The target is a RimI-like enzyme from Amaricoccus, annotated as a ribosomal protein S18 acetylase; the sequence used may be a single domain of it. The site was largely helical, with flanking loops, and mixed hydrophobic side chains with many acidic and basic ones. The binder was an antibody Fv.

Target sequence: MQNGNSAVVRPARREEAADLARLGDMAGHGLPSYFWRHTAEPGQNPMEIGIARAIRDDADFSWRNAAVAEVDGRVAAAVVSYAIGDEPEPLDELGPIMRTLQSLENRALGSHYVNVLAVYPEFRRRGLGRALLEEAERRAGPRRLSLIVEDTNTAARRLYDAFGFRVAAEVPMVKEDWKSDANAWILMERPVSRDFQTAPGGTTL

Starting Fv: VH: EVQLVESGGGLVKPGGSLKLSCAASGFTESILSMSWVRQSPEKRLEWVAEVDLLLDKAYYPDTLTGRFTISRDNAKNTLYLEMTSLRSEDTAMYYCASEDDSGIYWGQGTLVTVSA VL: DIVMTQSPSSLAVSVGEKVTMSCRSSQSLRYPLSKRRYLAWFQQKPGQSPKMLIYWAKTRASGVPDRFTGSGSGTDFTLTISSVQAEDLAVYYCKQSLKFPTFGGGTKLEIK

Predicted structure:
């Protein structure tokens, strides 16, 4: 029988911060854990840095900005998304890797930015990525969606193309000693969908 | 209303031991972490121990490793700091602090004096 | 360890004057994967425990008067009191929490 394939999309819980950190690292292809290792103190596991940030922050990467897809009582996938404001973030305090990513993010002012979208391997190819993009679109309200993806992530780019994202900008990737086969970061954007704006959800007219 | 009440301070001779307690109450949100911070007679603040309640892990500065132990009684919502091999430089006001989603809260402190 | 340096060590002003005090860290307090600067300001009035005024460099804690303003980024941070009141007599500390917490040495504010 097909039991165990049904998914529930819901807000993340604080207690799911470890899943958010793991899925965030997966979405970033080890870039988060690269920075966690550089932040970790003696006796700290680098993953603990990611978990603590997911719990303690009330903006950006946080359980408060996350939704999960639950399958059979397990977290199968997550999306973390939030609005980018109208003012660019300064670049001069950032190292080379994050300076390039922030420069792309600064080109998406006023959008609803998808920071993390990831599915655990055993739950892939069940439409969970699309279901979570739909949740991010619902949360975006009147804002267009944006995201940044590596040029070599062909599976994610096919999903984003099918969802209506288009390439808005591209910059060469700076890696330092982080290991990646990618060559570029790609900013993608999707205009506001009329179909999702007419749904009776957050508006009482 | 969040309340943190420390106890167990006092006068002790060098080489002695003390166990401090912090009773926590009044939280409306889950507590993220609890910690001990001390203030010297010179008014310098120093973090001395923390327990992360989601990870159930304790952390200490290298300078205090092996002498201080933080622990918690989950049923009583009480934080402890066990101090051994005390030295005169451990003389300080010891504050309990906690963090939840709405802020960081401090108790009134308990004074530890290490003196011959 | 991240070293936190505050200046001045003390200052005295009259009620109604503007006060600025600075806090410098030995390394950037911006977490690379977020827009947060992990710097907090605390006020300790005579005979009291510290009270949080500002977190994430610029965000006022609940109940803190709007005459208190945090600013700065990277390694250089400022607490400003726009019009000092008599009740602002205190020592002000900065604290970083990017790594294991460390505190500045404090700035003592006296009222003439």
């Amino acid at each position: 029988m097909q039991n165990g394939n049904s998914a529930v999309v819901r807000p993340a819980r604080r207690e799911e911060a470890a899943d958010l950190a793991r899925l965030g690292d997966m979405a970033g292809h080890g870039l988060p854990s690269y920075f966690w290792r550089h932040t970790a103190e003696p006796g700290q596991n680098p993953m603990e840095i990611g978990i603590a940030r997911a719990i303690r922050d009330d903006a950006d990467f946080s359980w408060r900005n996350a939704a999960v897809a639950e399958v059979d009582g397990r977290v199968a996938a997550a999306v973390v998304s939030y609005a980018i404001g109208d003012e660019p973030e300064p670049l001069d305090e950032l190292g080379p890797i994050m300076r390039t990513l922030q420069s792309l993010e600064n080109r998406a002012l006023g959008s609803h930015y998808v920071n993390v979208l990831a599915v655990y391997p055993e739950f892939r190819r069940r439409g969970l990525g699309r279901a979570l993009l739909e949740e991010a679109e619902r949360r975006a309200g009147p804002r267009r969606l944006s995201l940044i993806v590596e040029d070599t992530n062909t599976a994610a780019r096919r999903l984003y193309d099918a969802f209506g994202f288009r390439v808005a900008a591209e910059v060469p990737m700076v890696k330092e000693d982080w290991k990646s086969d990618a060559n570029a970061w790609i900013l993608m954007e999707r205009p506001v969908s009329r179909d999702f704006q007419t749904a009776p959800g957050g508006t009482t007219l | 209303e969040v309340q943190l009440v420390e106890s167990g301070g006092g006068l002790v001779k060098p080489g002695g031991s003390l166990k401090l307690s912090c009773a926590a109450s009044g939280f409306t949100e889950s507590i993220l972490s609890m910690s001990w911070v001390r203030q010297s007679p010179e008014k310098r603040l120093e973090w001395v121990a923390e327990v992360d309640l989601l990870l159930d892990k304790a952390y200490y500065p290298d300078t205090l490793t092996g002498r201080f132990t933080i622990s918690r009684d989950n049923a009583k919502n009480t934080l402890y700091l066990e101090m051994t091999s005390l030295r005169s430089e451990d003389t300080a006001m010891y504050y309990c602090a906690s963090e939840d989603d709405s802020g960081i809260y401090w108790g009134q402190g308990t004074l530890v004096t290490v003196s011959a | 360890d991240i070293v936190m340096t505050q200046s001045p060590s003390s200052l005295a002003v009259s009620v109604g004057e503007k006060v600025t005090m600075s806090c410098r860290s030995s390394q950037s307090l911006r977490y690379p994967l977020s827009k947060r600067r992990y710097l907090a300001w605390f006020q300790q009035k005579p005979g009291q425990s510290p009270k949080m005024l500002i977190y994430w460099a610029k965000t006022r804690a609940s109940g803190v008067p709007d005459r208190f303003t945090g600013s700065g980024s990277g390694t250089d941070f400022t607490l400003t009191i726009s019009s000092v009141q008599a009740e602002d007599l205190a020592v002000y500390y900065c604290k970083q929490s990017l790594k294991f917490p460390t505190f500045g040495g404090g700035t003592k504010l006296e009222i003439k």

Numbering runs sequentially along each chain, rather than by an antibody scheme. Binder residues carry VH or VL, and unprefixed residues belong to the target. Every structure and outcome here was computed, and none was confirmed by experiment. Each variant was compared with the parent sequence, meaning the best design up to that point.

## VL Y38→M

VL Y38, in CDR-L1, lay against R53 and hydrogen-bonded to D57. The VL Y38→M mutation was predicted to compromise affinity severely. Methionine found no steady partner, and the hydrogen bonds from VL Y31 to W36 and from the VL L98 backbone to R53 also disappeared. A nonpolar side chain probably had little to offer these charged neighbours.

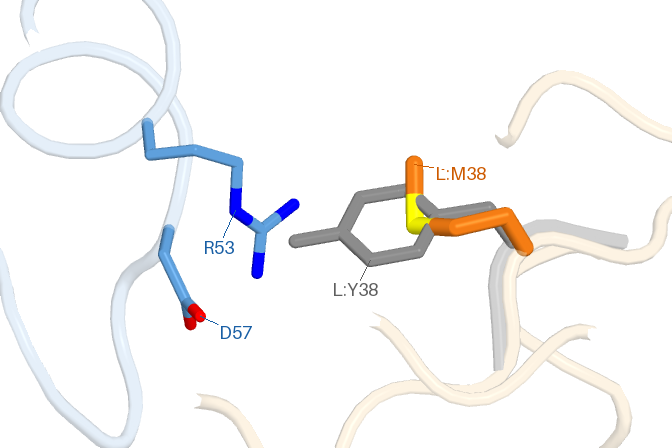
VL Y38→M beside R53 and D57, with the old side chain gray, the new one orange and target residues blue. Throughout, dashed lines are the polar contacts of just the one model drawn; the discussion ignores those that don't recur across predictions.

## VH K57→R, VL L33→F and VL R37→Y

VH K57 formed a salt bridge with E48, VL L33 touched the target's P32 and F35, and VL R37 paired with E89 and E93. Judged against the parent sequence, this variant's modelled hold was far looser. The arginine kept the E48 bridge and the phenylalanine added L31 and M98, but the tyrosine only grazed E93. Losing the VL R37 salt bridges was the likeliest cost, though that mutation was not isolated.

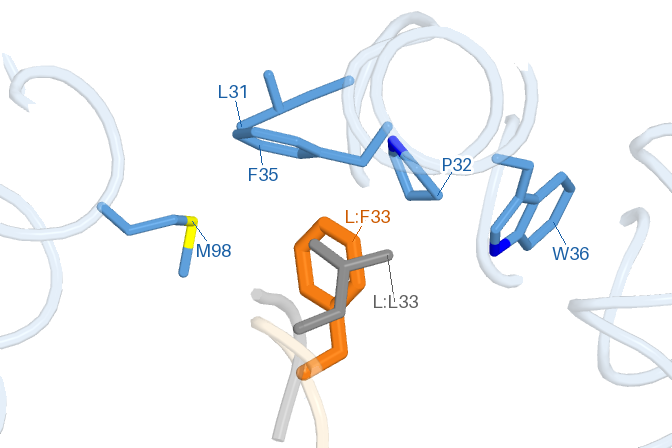
VL L33→F with target L31, P32, F35, W36 and M98.

## VH L55→D, VL P32→A and VL Y38→W

VH L55 rested on E48 and I51, VL P32 on F35, and VL Y38 between R53 and D57. The binder bearing these mutations fell far short of the parent sequence in the prediction. It could not be placed reliably, so its contacts are unknown. An acid beside E48, a more flexible CDR-L1 or a bulky indole could each have been responsible.

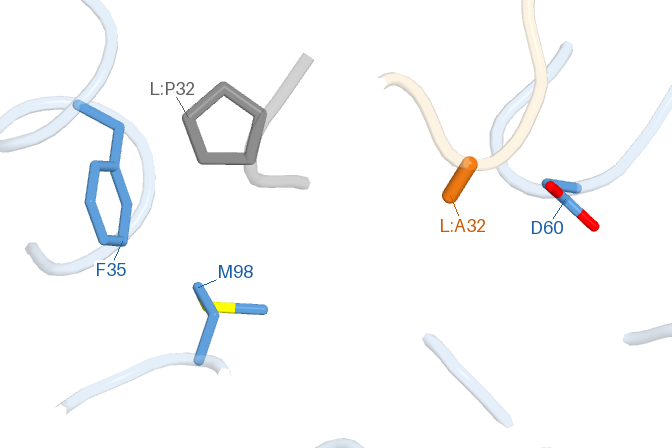
VL P32→A, laid onto the earlier design's pose, with F35, D60 and M98.

## VH L54→G and VL R36→G

VH L54 leaned on I55, and VL R36 made a salt bridge with D58. With glycine at both positions, the binder was expected to bind much less readily. Again no trustworthy pose emerged. Glycine removed both side chains and may have loosened both loops.

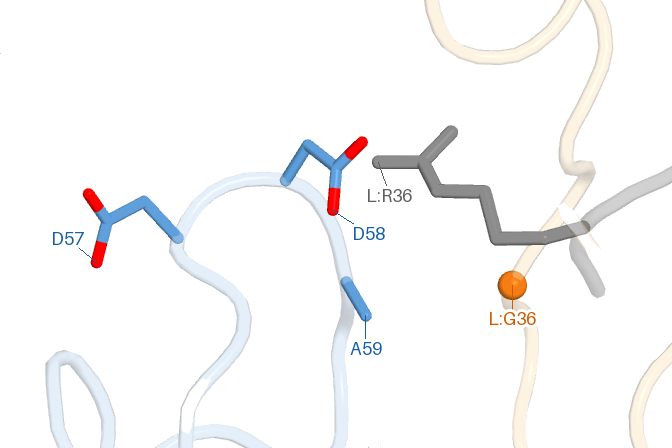
VL R36→G with D57, D58 and A59.

## VH S30→I

VH S30, in CDR-H1, only brushed R14. The VH S30→I mutation boosted predicted affinity, and this variant became the parent sequence. Isoleucine made no persistent contact with the target, so the contacts do not explain the gain.

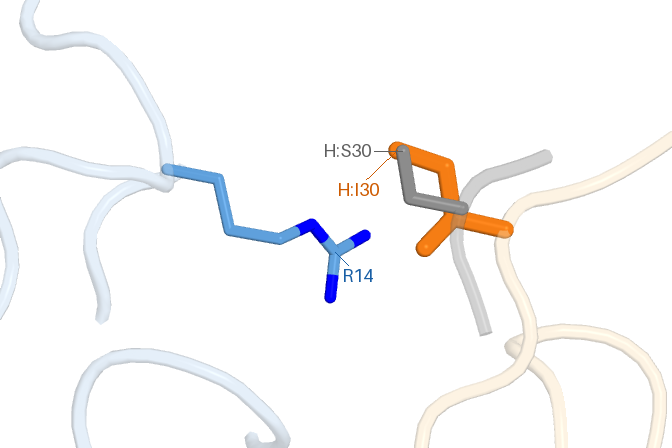
VH S30→I near R14.

## VH D101→I

VH D101, in CDR-H3, formed salt bridges with R14 and R64. Against the parent sequence, the VH D101→I variant's computed grip was much weaker. Isoleucine still lay against R64, and VH I30 now reached R14, but nonpolar contact was apparently a poor substitute for a carboxylate between arginines.

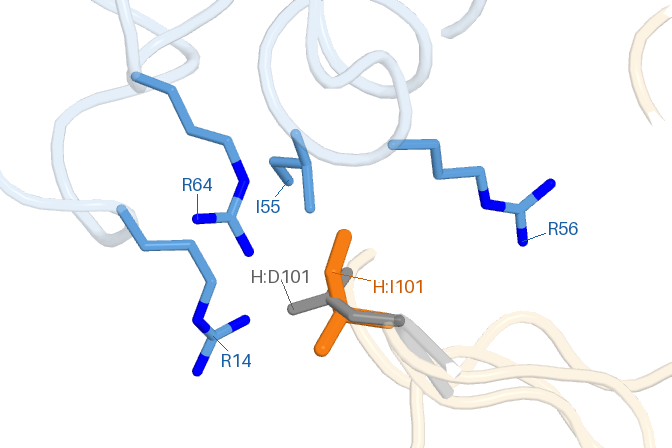
VH D101→I with R14, I55, R56 and R64.

## VL R30→Y and VL R37→Y

Both arginines paired with E89 and E93; VL R30 also touched L94 and hydrogen-bonded to Q102 and the P90 backbone. The binder bearing both tyrosines badly underperformed the parent sequence in the model. VL Y30 kept only L94, VL Y37 scarcely reached E93, and the bridge from VL R36 to D58 went too. The acidic loop probably needed positive charge opposite it.

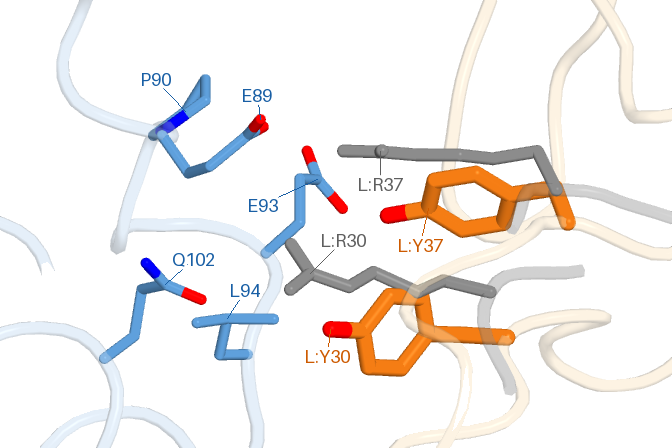
VL R30→Y and VL R37→Y with E89, P90, E93, L94 and Q102.

## VH D52→H, VL L33→F and VL Y38→D

VH D52 paired with R56, VL L33 sat on the target's P32, F35 and M98, and VL Y38 contacted R53 and D57. So mutated, the binder was predicted to bind more readily, and all three mutations entered the parent sequence. VL D38 formed a salt bridge with R53, VL F33 extended to L31, and VH H52 lightly touched A52 and I55. The new charge pair and fuller hydrophobic contact may have outweighed the lost R56 bridge and another from VH D101 to R64, but no single mutation can be credited.

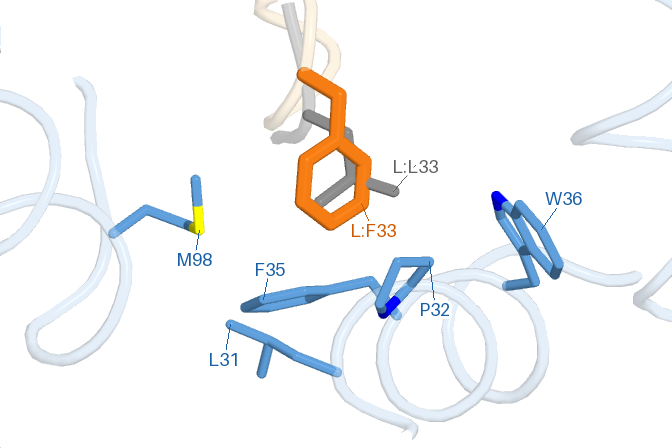
VL L33→F among target L31, P32, F35, W36 and M98.

## VH I30→G, VH Y59→R and VL K35→H

VH I30 grazed R14, VH Y59 hydrogen-bonded to E48, and VL K35 lay on E89 while pairing with E105. Together these mutations sharply reduced predicted affinity. The glycine backbone bonded to R14 and the histidine to D60, but the E105 bridge was gone, and the arginine left E48 for glancing contact with E41 and Q44. Either loss could have mattered.

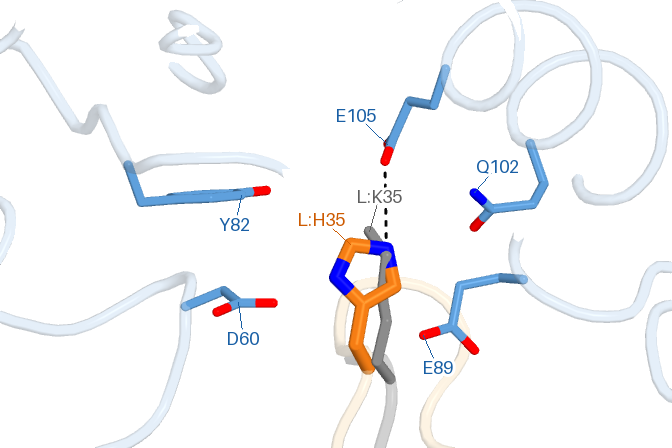
VL K35→H with D60, Y82, E89, Q102 and E105.

## VL Y31→D

VL Y31 lay against W36 and R53 and hydrogen-bonded to W36. The VL Y31→D variant's predicted hold was looser than that of the parent sequence. Aspartate gained a salt bridge with R53 but abandoned W36, and neighbouring VL P32 came off F35. The new charge pair apparently could not replace what the phenol ring supplied.

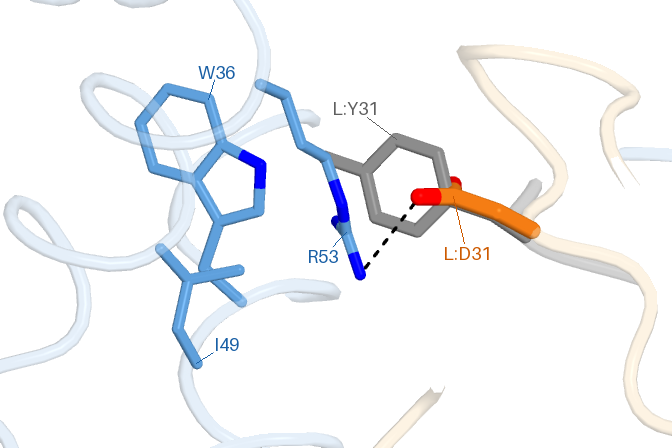
VL Y31→D with W36, I49 and R53.

## VL R30→K

In the current parent sequence, VL R30 rested on E93 and L94 and hydrogen-bonded to Q102. The binder bearing VL R30→K performed much like the parent in the model and was not carried forward. Lysine retained only the L94 contact, suggesting that a long, positive side chain sufficed without the Q102 bond.

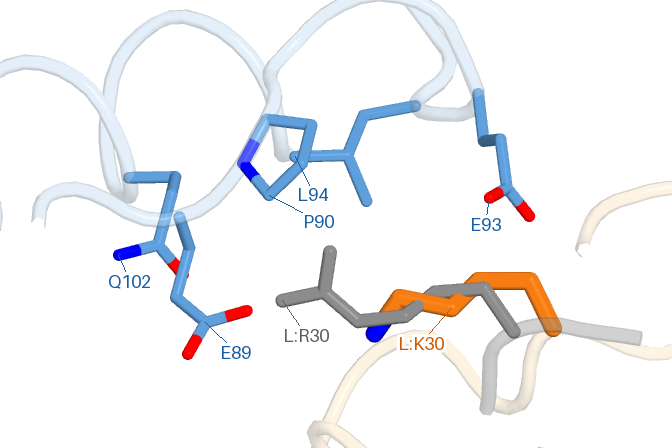
VL R30→K with E89, P90, E93, L94 and Q102.

## VL Y31→L

This mutation again replaced the tyrosine that spanned W36 and R53. With VL Y31→L, the binder was expected to bind less readily. Leucine stayed against R53 but lost W36, as aspartate had. Hydrophobicity alone seemed insufficient without tyrosine's reach and hydroxyl.

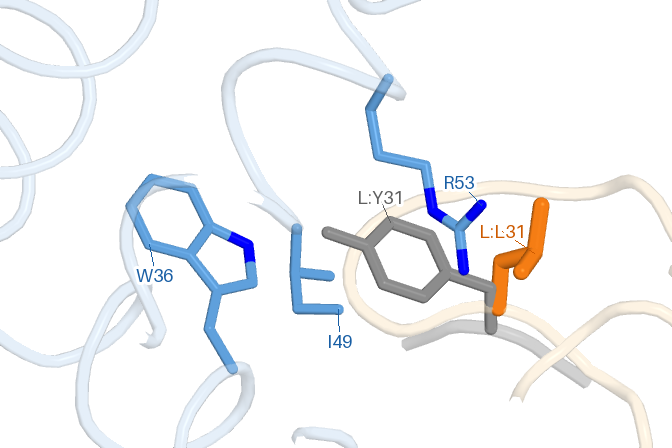
VL Y31→L with W36, I49 and R53.

## VH L32→A and VL D38→E

VH L32 lay against R56, and VL D38 paired with R53. These mutations lowered predicted affinity. Glutamate reached both R53 and R56, but alanine only skimmed I55, and the bridges from VH E99 to R56 and VH D101 to R14 vanished. The longer acid may have competed for R56, or the smaller side chain may have left a gap.

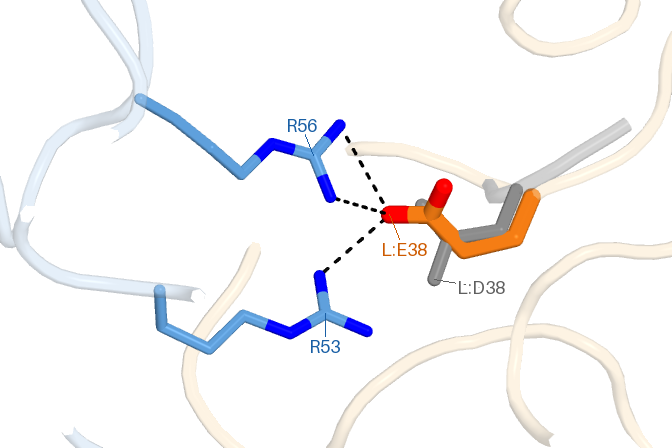
VL D38→E with R53 and R56.

## VH K57→N, VL K35→T and VL F100→R

VH K57 paired with E48 and VL K35 with E105, while VL F100, in CDR-L3, covered E41 and Q44. Compared with the parent sequence, the modelled hold was far weaker. Asparagine kept a hydrogen bond to E48, threonine contacted D60 and E89 but not E105, and arginine paired with E41 while leaving Q44. The new pairing probably could not repay the loss of the lysine bridges and the aromatic ring.

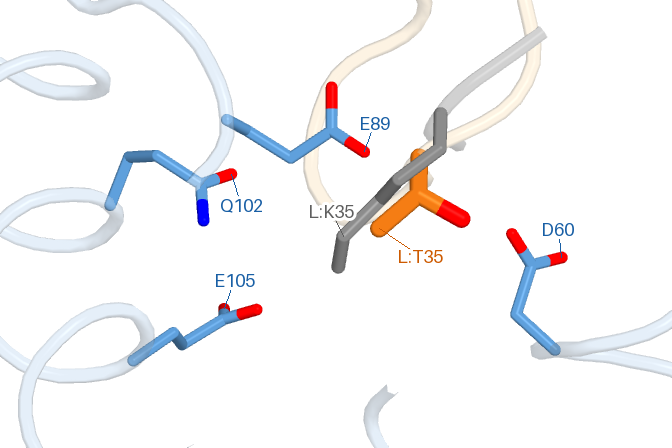
VL K35→T with D60, E89, Q102 and E105.

## VL Y31→Q, VL D38→W and VL W56→R

VL Y31 spanned W36 and R53, VL D38 paired with R53, and VL W56, in CDR-L2, rested on D58. The binder bearing these mutations was computed to perform far below the parent sequence. Glutamine touched only R53, tryptophan lay against R53 and R56, and arginine stayed on D58, bonding to its backbone. Giving up both W36 and the R53 salt bridge was a plausible cause.

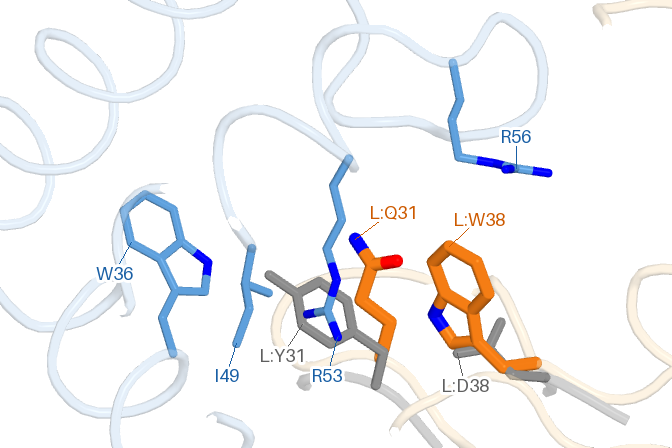
VL Y31→Q and VL D38→W with W36, I49, R53 and R56.

## VH I30→N and VL K58→S

VH I30 made only fleeting contact with R14, and VL K58 had no steady partner. With both mutations, the binder was predicted to bind more readily, and it became the parent sequence. The backbones of VH N30 and VH E29 hydrogen-bonded to R14, VH D101 switched from R14 to R64, and VL S58 remained out of contact. CDR-H1 may have seated better, but glycine had also bonded to R14 in a poorer variant, and the two mutations were not separated.

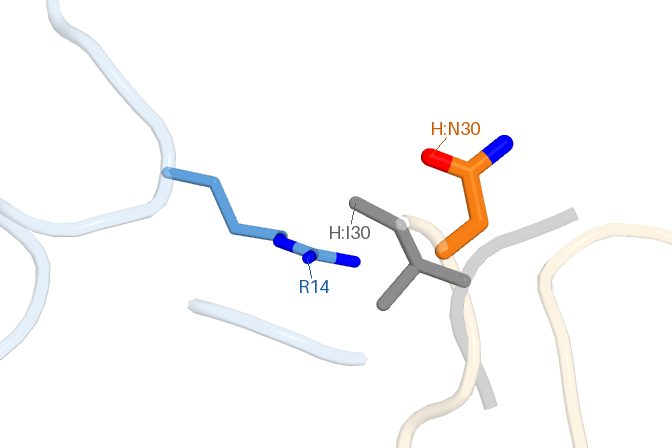
VH I30→N beside R14.

## VH Y59→H

VH Y59, in CDR-H2, hydrogen-bonded to E48. The VH Y59→H mutation compromised predicted affinity. Histidine only brushed Q44 and E48, and VL F100 lost Q44. As with arginine here, the E48 bond disappeared, suggesting that tyrosine placed its donor particularly well.

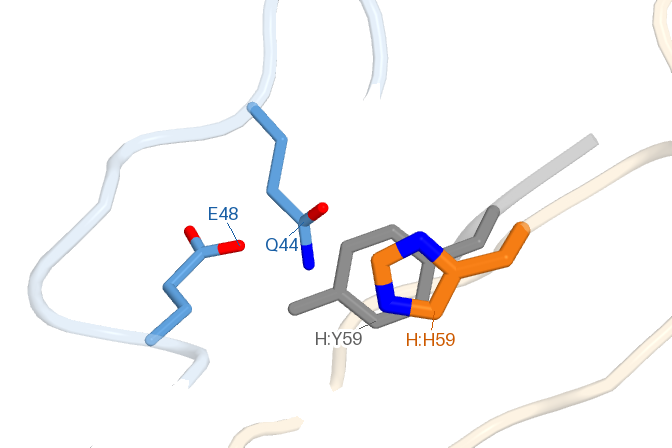
VH Y59→H with Q44 and E48.

## What the predictions favor

The best design carried VH S30→N (by way of isoleucine), VH D52→H, VL L33→F, VL Y38→D and VL K58→S. It was predicted to bind far better than the starting Fv, with a confidently modelled interface.

Final Fv: VH: EVQLVESGGGLVKPGGSLKLSCAASGFTENILSMSWVRQSPEKRLEWVAEVHLLLDKAYYPDTLTGRFTISRDNAKNTLYLEMTSLRSEDTAMYYCASEDDSGIYWGQGTLVTVSA VL: DIVMTQSPSSLAVSVGEKVTMSCRSSQSLRYPFSKRRDLAWFQQKPGQSPKMLIYWASTRASGVPDRFTGSGSGTDFTLTISSVQAEDLAVYYCKQSLKFPTFGGGTKLEIK

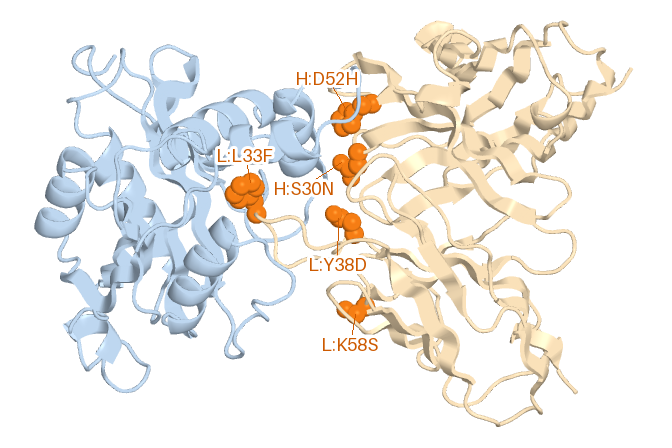
The final complex, with the target pale blue, the binder pale orange and side chains that differ from the start as orange spheres.

CDR-L1 carried much of the interface, and the predictions favored matching it to the target patch by patch. Basic side chains at VL 30, 35, 36 and 37 faced D58, D60, E89, E93 and E105, with lysine tolerated at VL 30. VL P32 and VL F33 covered the hydrophobic surface around F35 and M98, while aspartate at VL 38 met R53 and R56. On the other chain, VH L54 and VH L55 covered I55 and I51, VH K57 paired with E48, and the CDR-H1 backbone engaged R14.

Single mutations gave the firmest evidence. The predictions favored tyrosine at VL 31 for W36, tyrosine at VH 59 for E48 and an acid at VH 101 near R14 and R64, and they disfavored methionine at VL 38. Combined mutations argued more tentatively against neutralizing the CDR-L1 basic residues, putting tryptophan at VL 38, or cutting contact residues back to glycine or alanine. They also cautioned against buying a new salt bridge at the cost of existing aromatic or hydrophobic contact, since each variant that made that trade was predicted to bind worse, unless the acid was aspartate at VL 38.